Q: The target is a DUF4825 domain-containing protein from Bacillaceae.

Target sequence: MNKQFIFPILLFVFLLSACTSEDELSGQTFDVAYIPGPVSQEDFDNPNRYDSIMTLEFLDGKVITNSIDYKKGTYELIDDELIVHFESDNEYLKIEFKVNESDKDFSKYSATIHNAEYEITDTEQISRFKNLTNRLIKDMPIEFLREESL

Starting minibinder: MTKEERFERLKNNLLIHIKWLKKQSPDNADLLEELIKEIEAKESAEELKEVVKKYKKKLKERGAKWAYEMLNRIAARRFKLYEEEEKKS

Modelled complex:
């Protein structure tokens, strides 16, 4: 085996592994927010208001959401696609966000809901994810707003 | 990020939001499709501001208050972000 070829290949593999980092989301909490349609006078008086669909708290490949009773899930960010996955004994929800814009320090993102996959095993049980899933509409533009901005 | 990249980001995000608005406001899909086509042809942020202003006026004149307010909110957010990014450069 040629040791000269092994060194370049091993360095290349390390560089590829180092190109992906979930640390830039880890330690941050975002509201997944959108521009609401005006339905009241207060809405017309507050043109910059955002409504929150859910909160996502990221930590080391794990995510917590307030929208499913603080359910724990997993995430991964691959290029411009953020995938968030929640699962219980009876239900499954996977959300795919396509990131359109982010700050260098990931203090905020602009994204689109690329897909939301929902499954339930026993439809006779009370659904905990369905109300959230109904708000996750394909192609809907959203903003990830850092917690302090709300 | 280059000035050209910032402009293309602004333009693409405007198109994403306005295409969504068109789906949510079918009664105004004709005007919003015209707006989308004009935005696609523009080459500067100033031109984008003028086109959006033009179509805000058209929506207001036809009494489309909901679509007018949505377009106003989309534009305010997108141009504010663009101006903030420009200052950081």
């Amino acid at each position: 085996m040629n040791k000269q070829f092994i060194f370049p290949i091993l360095l290349f593999v390390f560089l590829l592994s180092a190109c992906t980092s979930e640390d830039e989301l880890s330690g941050q909490t975002f509201d997944v927010a959108y521009i609401p349609g005006p339905v009241s006078q207060e809405d017309f008086d507050n043109p910059n208001r955002y409504d929150s669909i859910m909160t996502l708290e990221f930590l080391d490949g794990k995510v917590i959401t307030n929208s499913i009773d603080y359910k724990k899930g997993t995430y991964e960010l691959i290029d411009d696609e953020l995938i968030v996955h929640f699962e219980s004994d009876n239900e499954y929800l996977k959300i795919e966000f396509k990131v359109n814009e982010s700050d260098k320090d990931f203090s905020k993102y602009s994204a689109t809901i690329h897909n939301a996959e929902y499954e339930i095993t026993d439809t006779e049980q009370i659904s905990r994810f369905k109300n959230l899933t109904n708000r996750l509409i394909k192609d809907m533009p959203i903003e990830f707003l850092r917690e302090e901005s709300l | 990020m280059t000035k050209e990249e910032r402009f293309e980001r602004l333009k693409n995000n405007l198109l994403i939001h306005i295409k969504w608005l068109k789906k949510q406001s079918p009664d105004n899909a004709d005007l919003l499709e015209e707006l989308i086509k004009e935005i696609e042809a523009k080459e500067s942020a100033e031109e984008l501001k003028e086109v959006v202003k033009k179509y805000k006026k058209k929506l207001k004149e036809r009494g489309a208050k909901w679509a007018y307010e949505m377009l106003n909110r989309i534009a305010a957010r997108r141009f504010k972000l663009y101006e903030e990014e420009e200052k950081k450069s």

A: All structures and binding outcomes here are computed predictions, not experimental measurements.

Q: Binder W20, in helix 1, rests against target I137, D139, M140 and P141. What does W20F do?

A: The variant is superior by the score and becomes the working design. F20 keeps the same partners, and binder N13 gains a hydrogen bond to target S110. The smaller aromatic ring may fit this patch more comfortably.

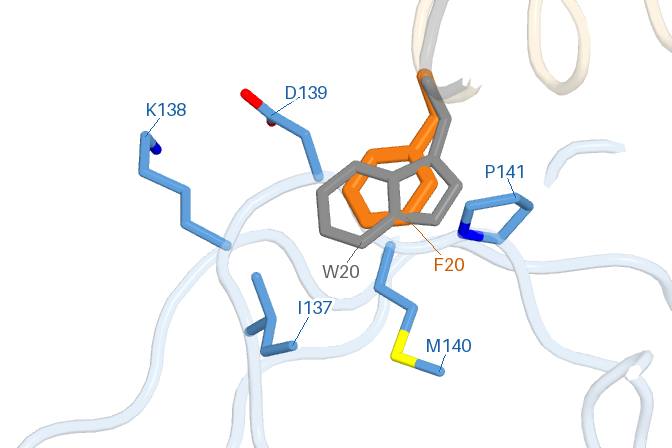
W20F beside target I137 through P141, with the old side chain gray, the new one orange and target residues blue. Dashes in these pictures mark polar contacts in a single prediction; some don't hold up in repeat predictions, and the text doesn't count them.

Q: In helix 4, binder R73 touches target I35, P38 and P47 and hydrogen-bonds to the backbone of P36 and D43. How does R73N fare?

A: It is far inferior by the score. N73 retains only target P47, and binder N13, R77 and R78 lose polar contacts too. Asparagine is probably too short to bridge the backbone groups that arginine reaches.

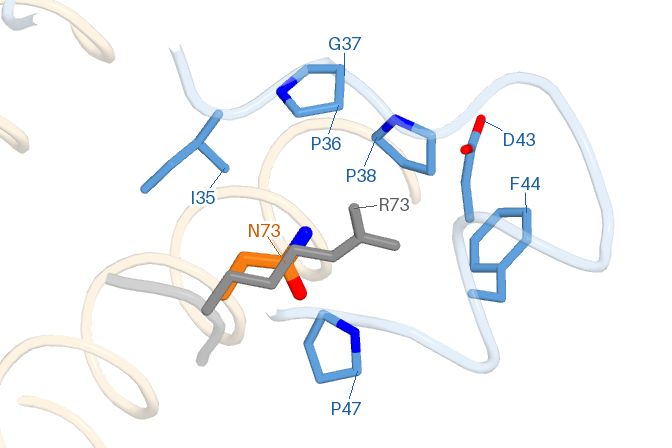
R73N among target I35, P36, P38, D43 and P47.

Q: Binder F20 covers the target's I137 patch, while binder R77 contacts target Y50 and forms a salt bridge with E143. What about F20I with R77E?

A: By the score, this pair is greatly inferior, and no reliable binding arrangement is predicted. Losing the ring could spoil the fit, and glutamate could repel target E143, but the effects cannot be separated.

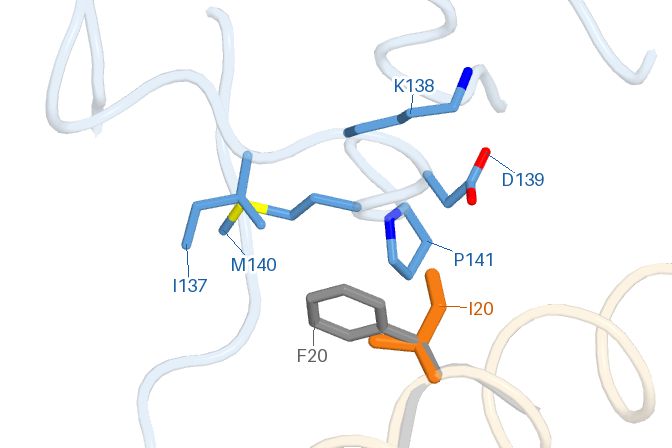
F20I near target I137 through P141, with the variant overlaid on the earlier design's pose.

Q: R9M comes with F20L. Binder R9 only grazes target D103, and F20 lies on the I137 patch. What happens?

A: The variant is far inferior by the score, and its placement on the target is uncertain. Both aliphatic replacements for F20 fare poorly, suggesting a preference for a flat ring, though neither comes alone.

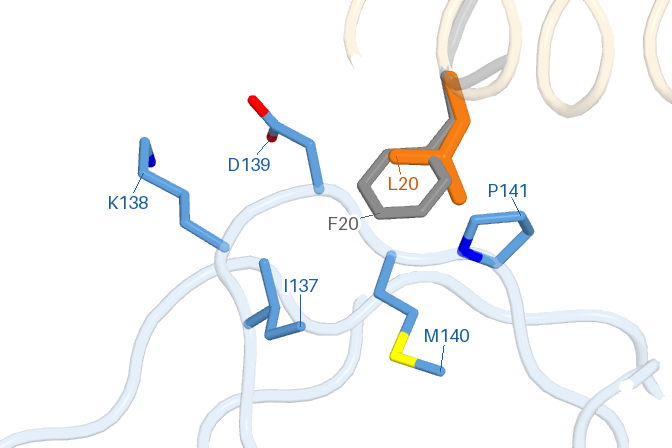
F20L near target I137 through P141, with the variant superimposed on the earlier design's pose.

Q: Binder R78 hydrogen-bonds to target S110 and pairs with E143. What comes of R78I?

A: That is inferior by the score. I78 makes no lasting contact, and binder R77 loses its own bridge to target E143 while picking up N48. This acidic spot seems to favor a long, positive partner.

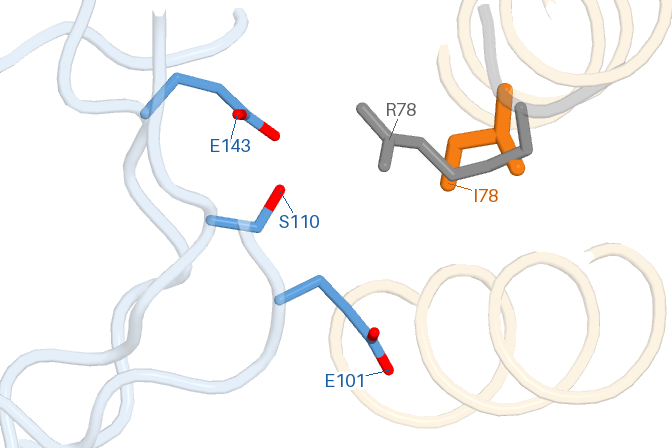
R78I near target E101, S110 and E143.

Q: Binder I74 brushes target I35, and binder E85 now forms a salt bridge with target K108. How do I74P and E85D do together?

A: They give a variant inferior by the score. P74 still brushes target I35, D85 loses the bridge, and binder N13 lets go of target S110. Proline may distort helix 4, or aspartate may fall short of the lysine.

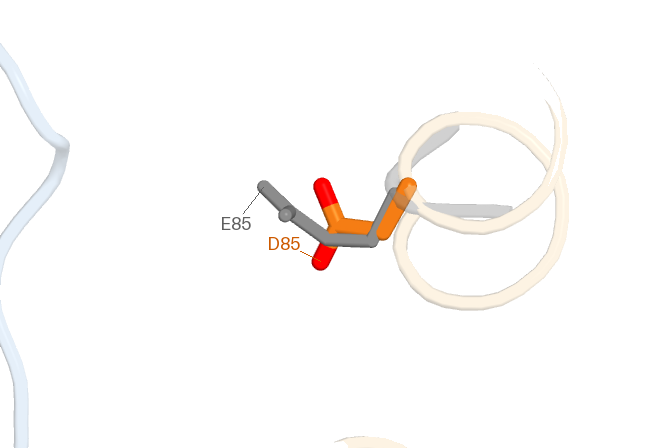
E85D, with the old binder overlaid on the new pose and no target residue close enough to draw.

Q: Binder E69 lies against target P38 and F44, and R73 grips the backbone of target P36 and D43. What follows from E69K with R73L?

A: The score marks it as far inferior. K69 keeps its partners, while L73 touches target I35, D43 and F44 without hydrogen bonds. Binder R77 and R78 also lose polar contacts. The resemblance to R73N points toward the missing arginine, though E69K may contribute.

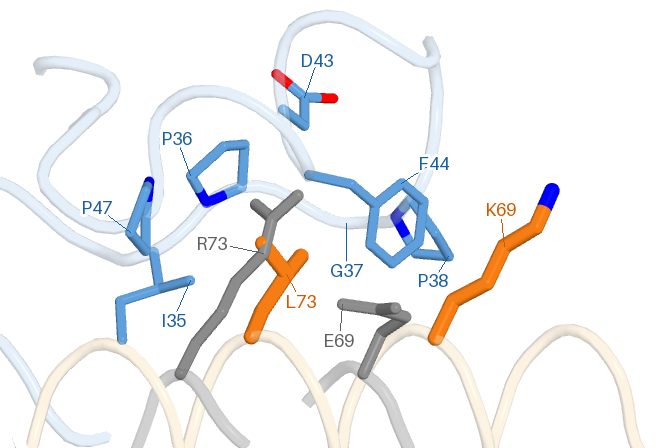
R73L and E69K among target I35, P36, P38, D43, F44 and P47.

Q: Binder M70 sits against target P38. What is the effect of M70Q?

A: It is inferior by a wide margin on the score. Q70 only skims target G37 and P38. Binder E69 loses target P38 and binder R78 loses target S110, although binder A76 gains target P47. A polar amide probably suits this proline-rich loop less than methionine's nonpolar chain.

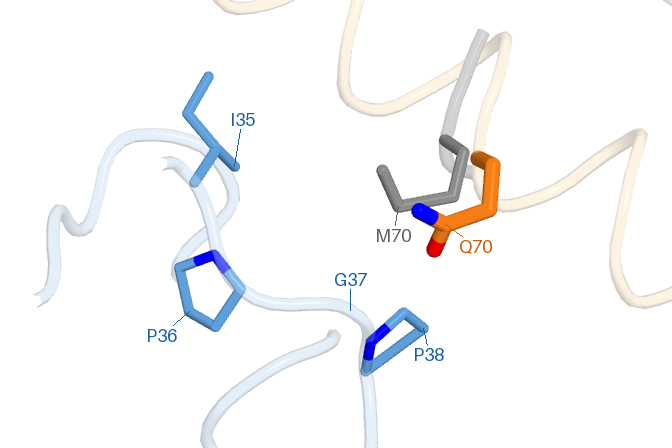
M70Q beside target I35 through P38.

Q: Binder K23 pairs with target D139, and binder E69 touches target P38 and F44. Where do K23L and E69D lead?

A: To a variant that is inferior by the score. L23 has no persistent partner, D69 keeps only target F44, and binder N13 and R78 both release target S110. The lost charge pair, the shorter reach, or both could be responsible.

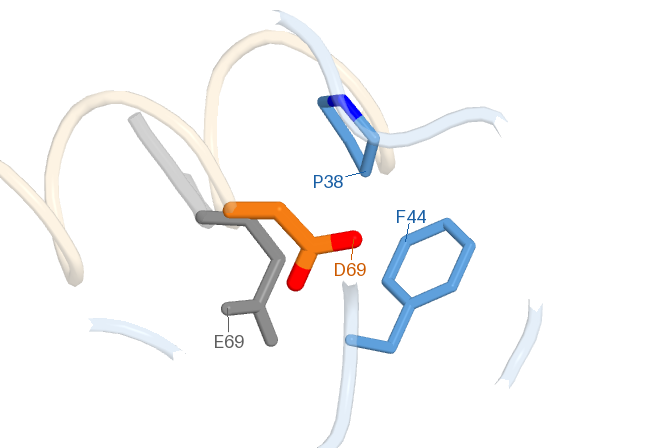
E69D beside target P38 and F44.

Q: Binder I16, in helix 1, nestles against target P141. How about I16Y?

A: By the score it is markedly inferior, a large drop. Y16 meets target N100 instead, and binder R78 loses its bond to target S110. Tyrosine may be too bulky to let the helix settle.

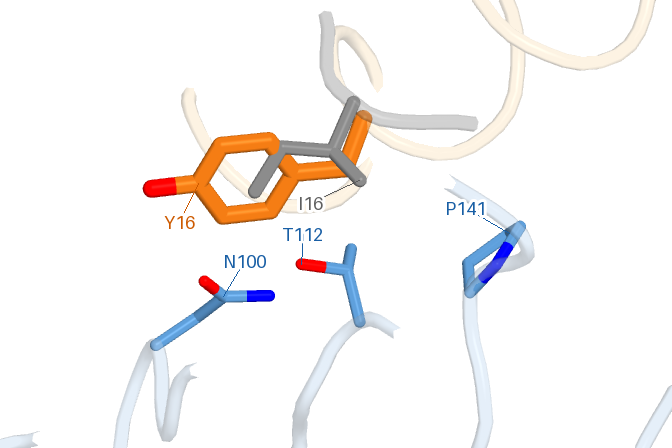
I16Y near target N100, T112 and P141.

Q: Binder N13 hydrogen-bonds to target S110, while binder N72 has no regular partner. What do N13Q and N72H bring?

A: This variant is superior by the score, so both edits join W20F in the working design. Q13 touches and hydrogen-bonds to target E101. H72 rests on target F44 and bonds to D45. Binder Y68 gains target F44, and binder M70 gains target I35 and P36, although hydrogen bonds to target D43 and S110 disappear. Either glutamine's reach or histidine's ring could explain the improvement.

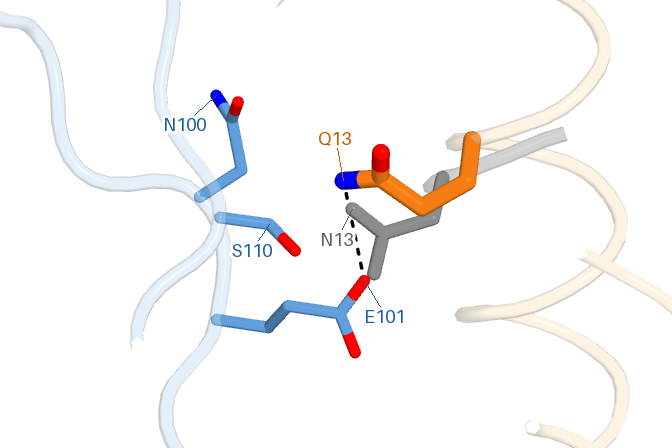
N13Q near target N100, E101 and S110.

Q: With binder H72 engaging target F44 and D45, what does H72A do?

A: The result is inferior by the score. A72 holds neither partner, and contacts from binder Y68, M70 and R77 also fall away. This supports a contribution from histidine, probably by combining ring packing with a hydrogen bond, but leaves Q13's share unknown.

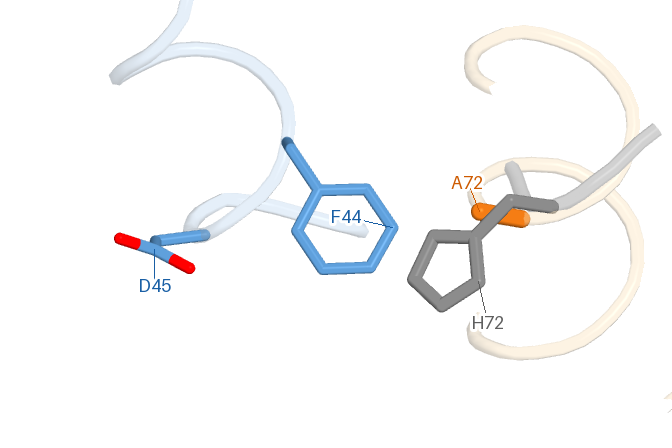
H72A beside target F44 and D45.

Q: One helical turn along, binder A76 touches target P47. How does A76L compare?

A: It is superior by the score and enters the working design. L76 reaches target D45 as well as P47. Binder W66, E69 and H72 gain hydrogen bonds to the backbone of target G37, V39 and F44, respectively, while binder R77 leaves target Y50. Leucine likely fills spare room and seats helix 4 more snugly.

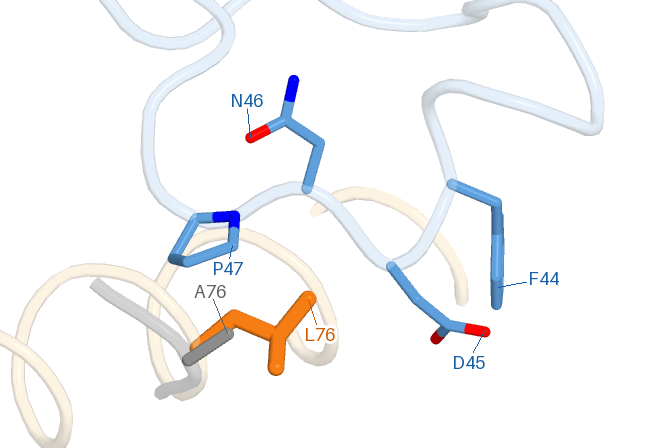
A76L beside target F44 through P47.

Q: Binder L81 leans on target K108. What happens with L81E?

A: By the score, the variant is inferior. E81 forms a salt bridge with target K108 but also approaches the negative E143. Binder W66 and E69 lose their backbone bonds, and binder Q13 loses packing against target E101. Repulsion and lost nonpolar contact may outweigh the new bridge.

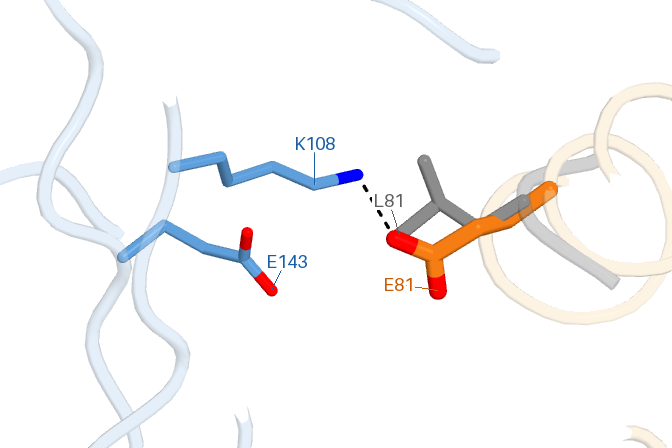
L81E near target K108 and E143.

Q: Binder R77 touches target I35, bonds to N48 and the P47 backbone, and pairs with E143, despite the positive K108 nearby. Binder E84 has no consistent contact. What about R77I with E84R?

A: That combination is far inferior by the score. I77 touches target I35 and Y50 but gives up the polar network, while R84 brings positive charge near target K108. Binder W66 and E69 also lose their backbone bonds. Either edit could account for the drop.

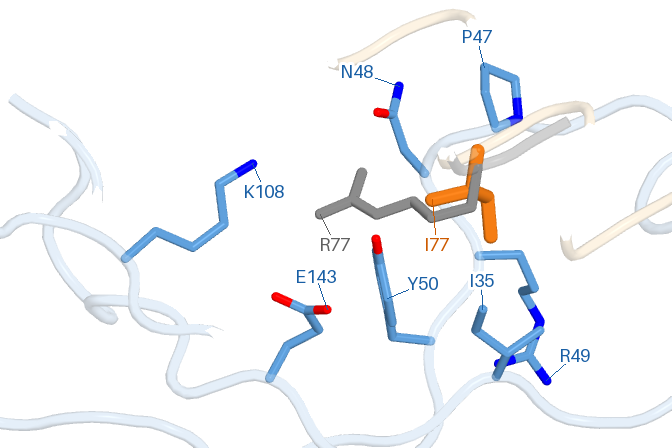
R77I among target I35, P47, N48, Y50, K108 and E143.

Q: Binder Q24 makes glancing contact with target I137. What does Q24I do?

A: It is about level by the score, and the working design keeps Q24. I24 makes no sustained contact, suggesting that this position sits at the interface's edge.

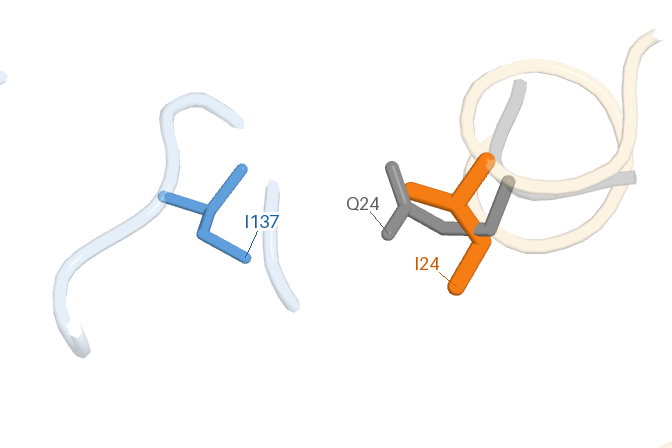
Q24I near target I137.

Q: Which design is best overall?

A: The one carrying N13Q, W20F, N72H and A76L. It is far superior to the start by the score, and its interface is predicted with confidence.

Final sequence: MTKEERFERLKNQLLIHIKFLKKQSPDNADLLEELIKEIEAKESAEELKEVVKKYKKKLKERGAKWAYEMLHRIALRRFKLYEEEEKKS

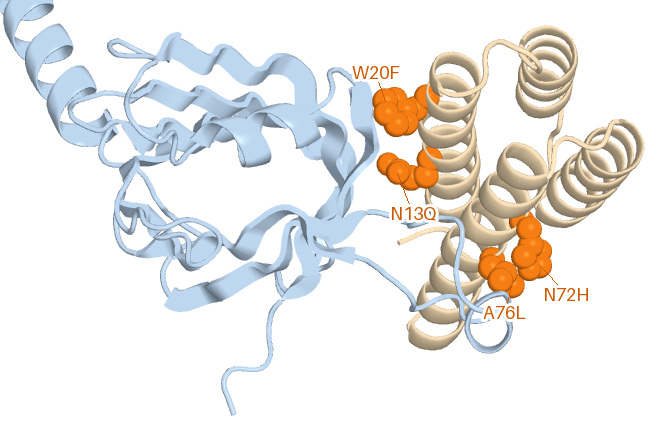
The final complex, with the target pale blue, the binder pale orange and side chains that differ from the start as orange spheres.

Q: What does this target want from a binder?

A: The predictions favor close packing and backbone hydrogen bonds between helix 4 and the target's proline-rich stretch from I35 to R49. On the binder, that means nonpolar methionine at 70, histidine at 72, a far-reaching arginine at 73 and leucine at 76. Arginine at 78 suits target E143, as arginine at 77 appears to, and leucine at 81 suits target K108.

In helix 1, they favor phenylalanine at 20 over the target's I137 to P141 patch, and isoleucine rather than bulky tyrosine at 16. Binder Q13 and K23 meet target E101 and D139, though their individual value remains unresolved.

The predictions argue against shortening the binder's interface arginines, swapping M70 for a polar amide, trimming H72 to alanine, or adding a charge that attracts one target neighbor while repelling another. Less certainly, they also disfavor aliphatic residues at 20 and proline within helix 4.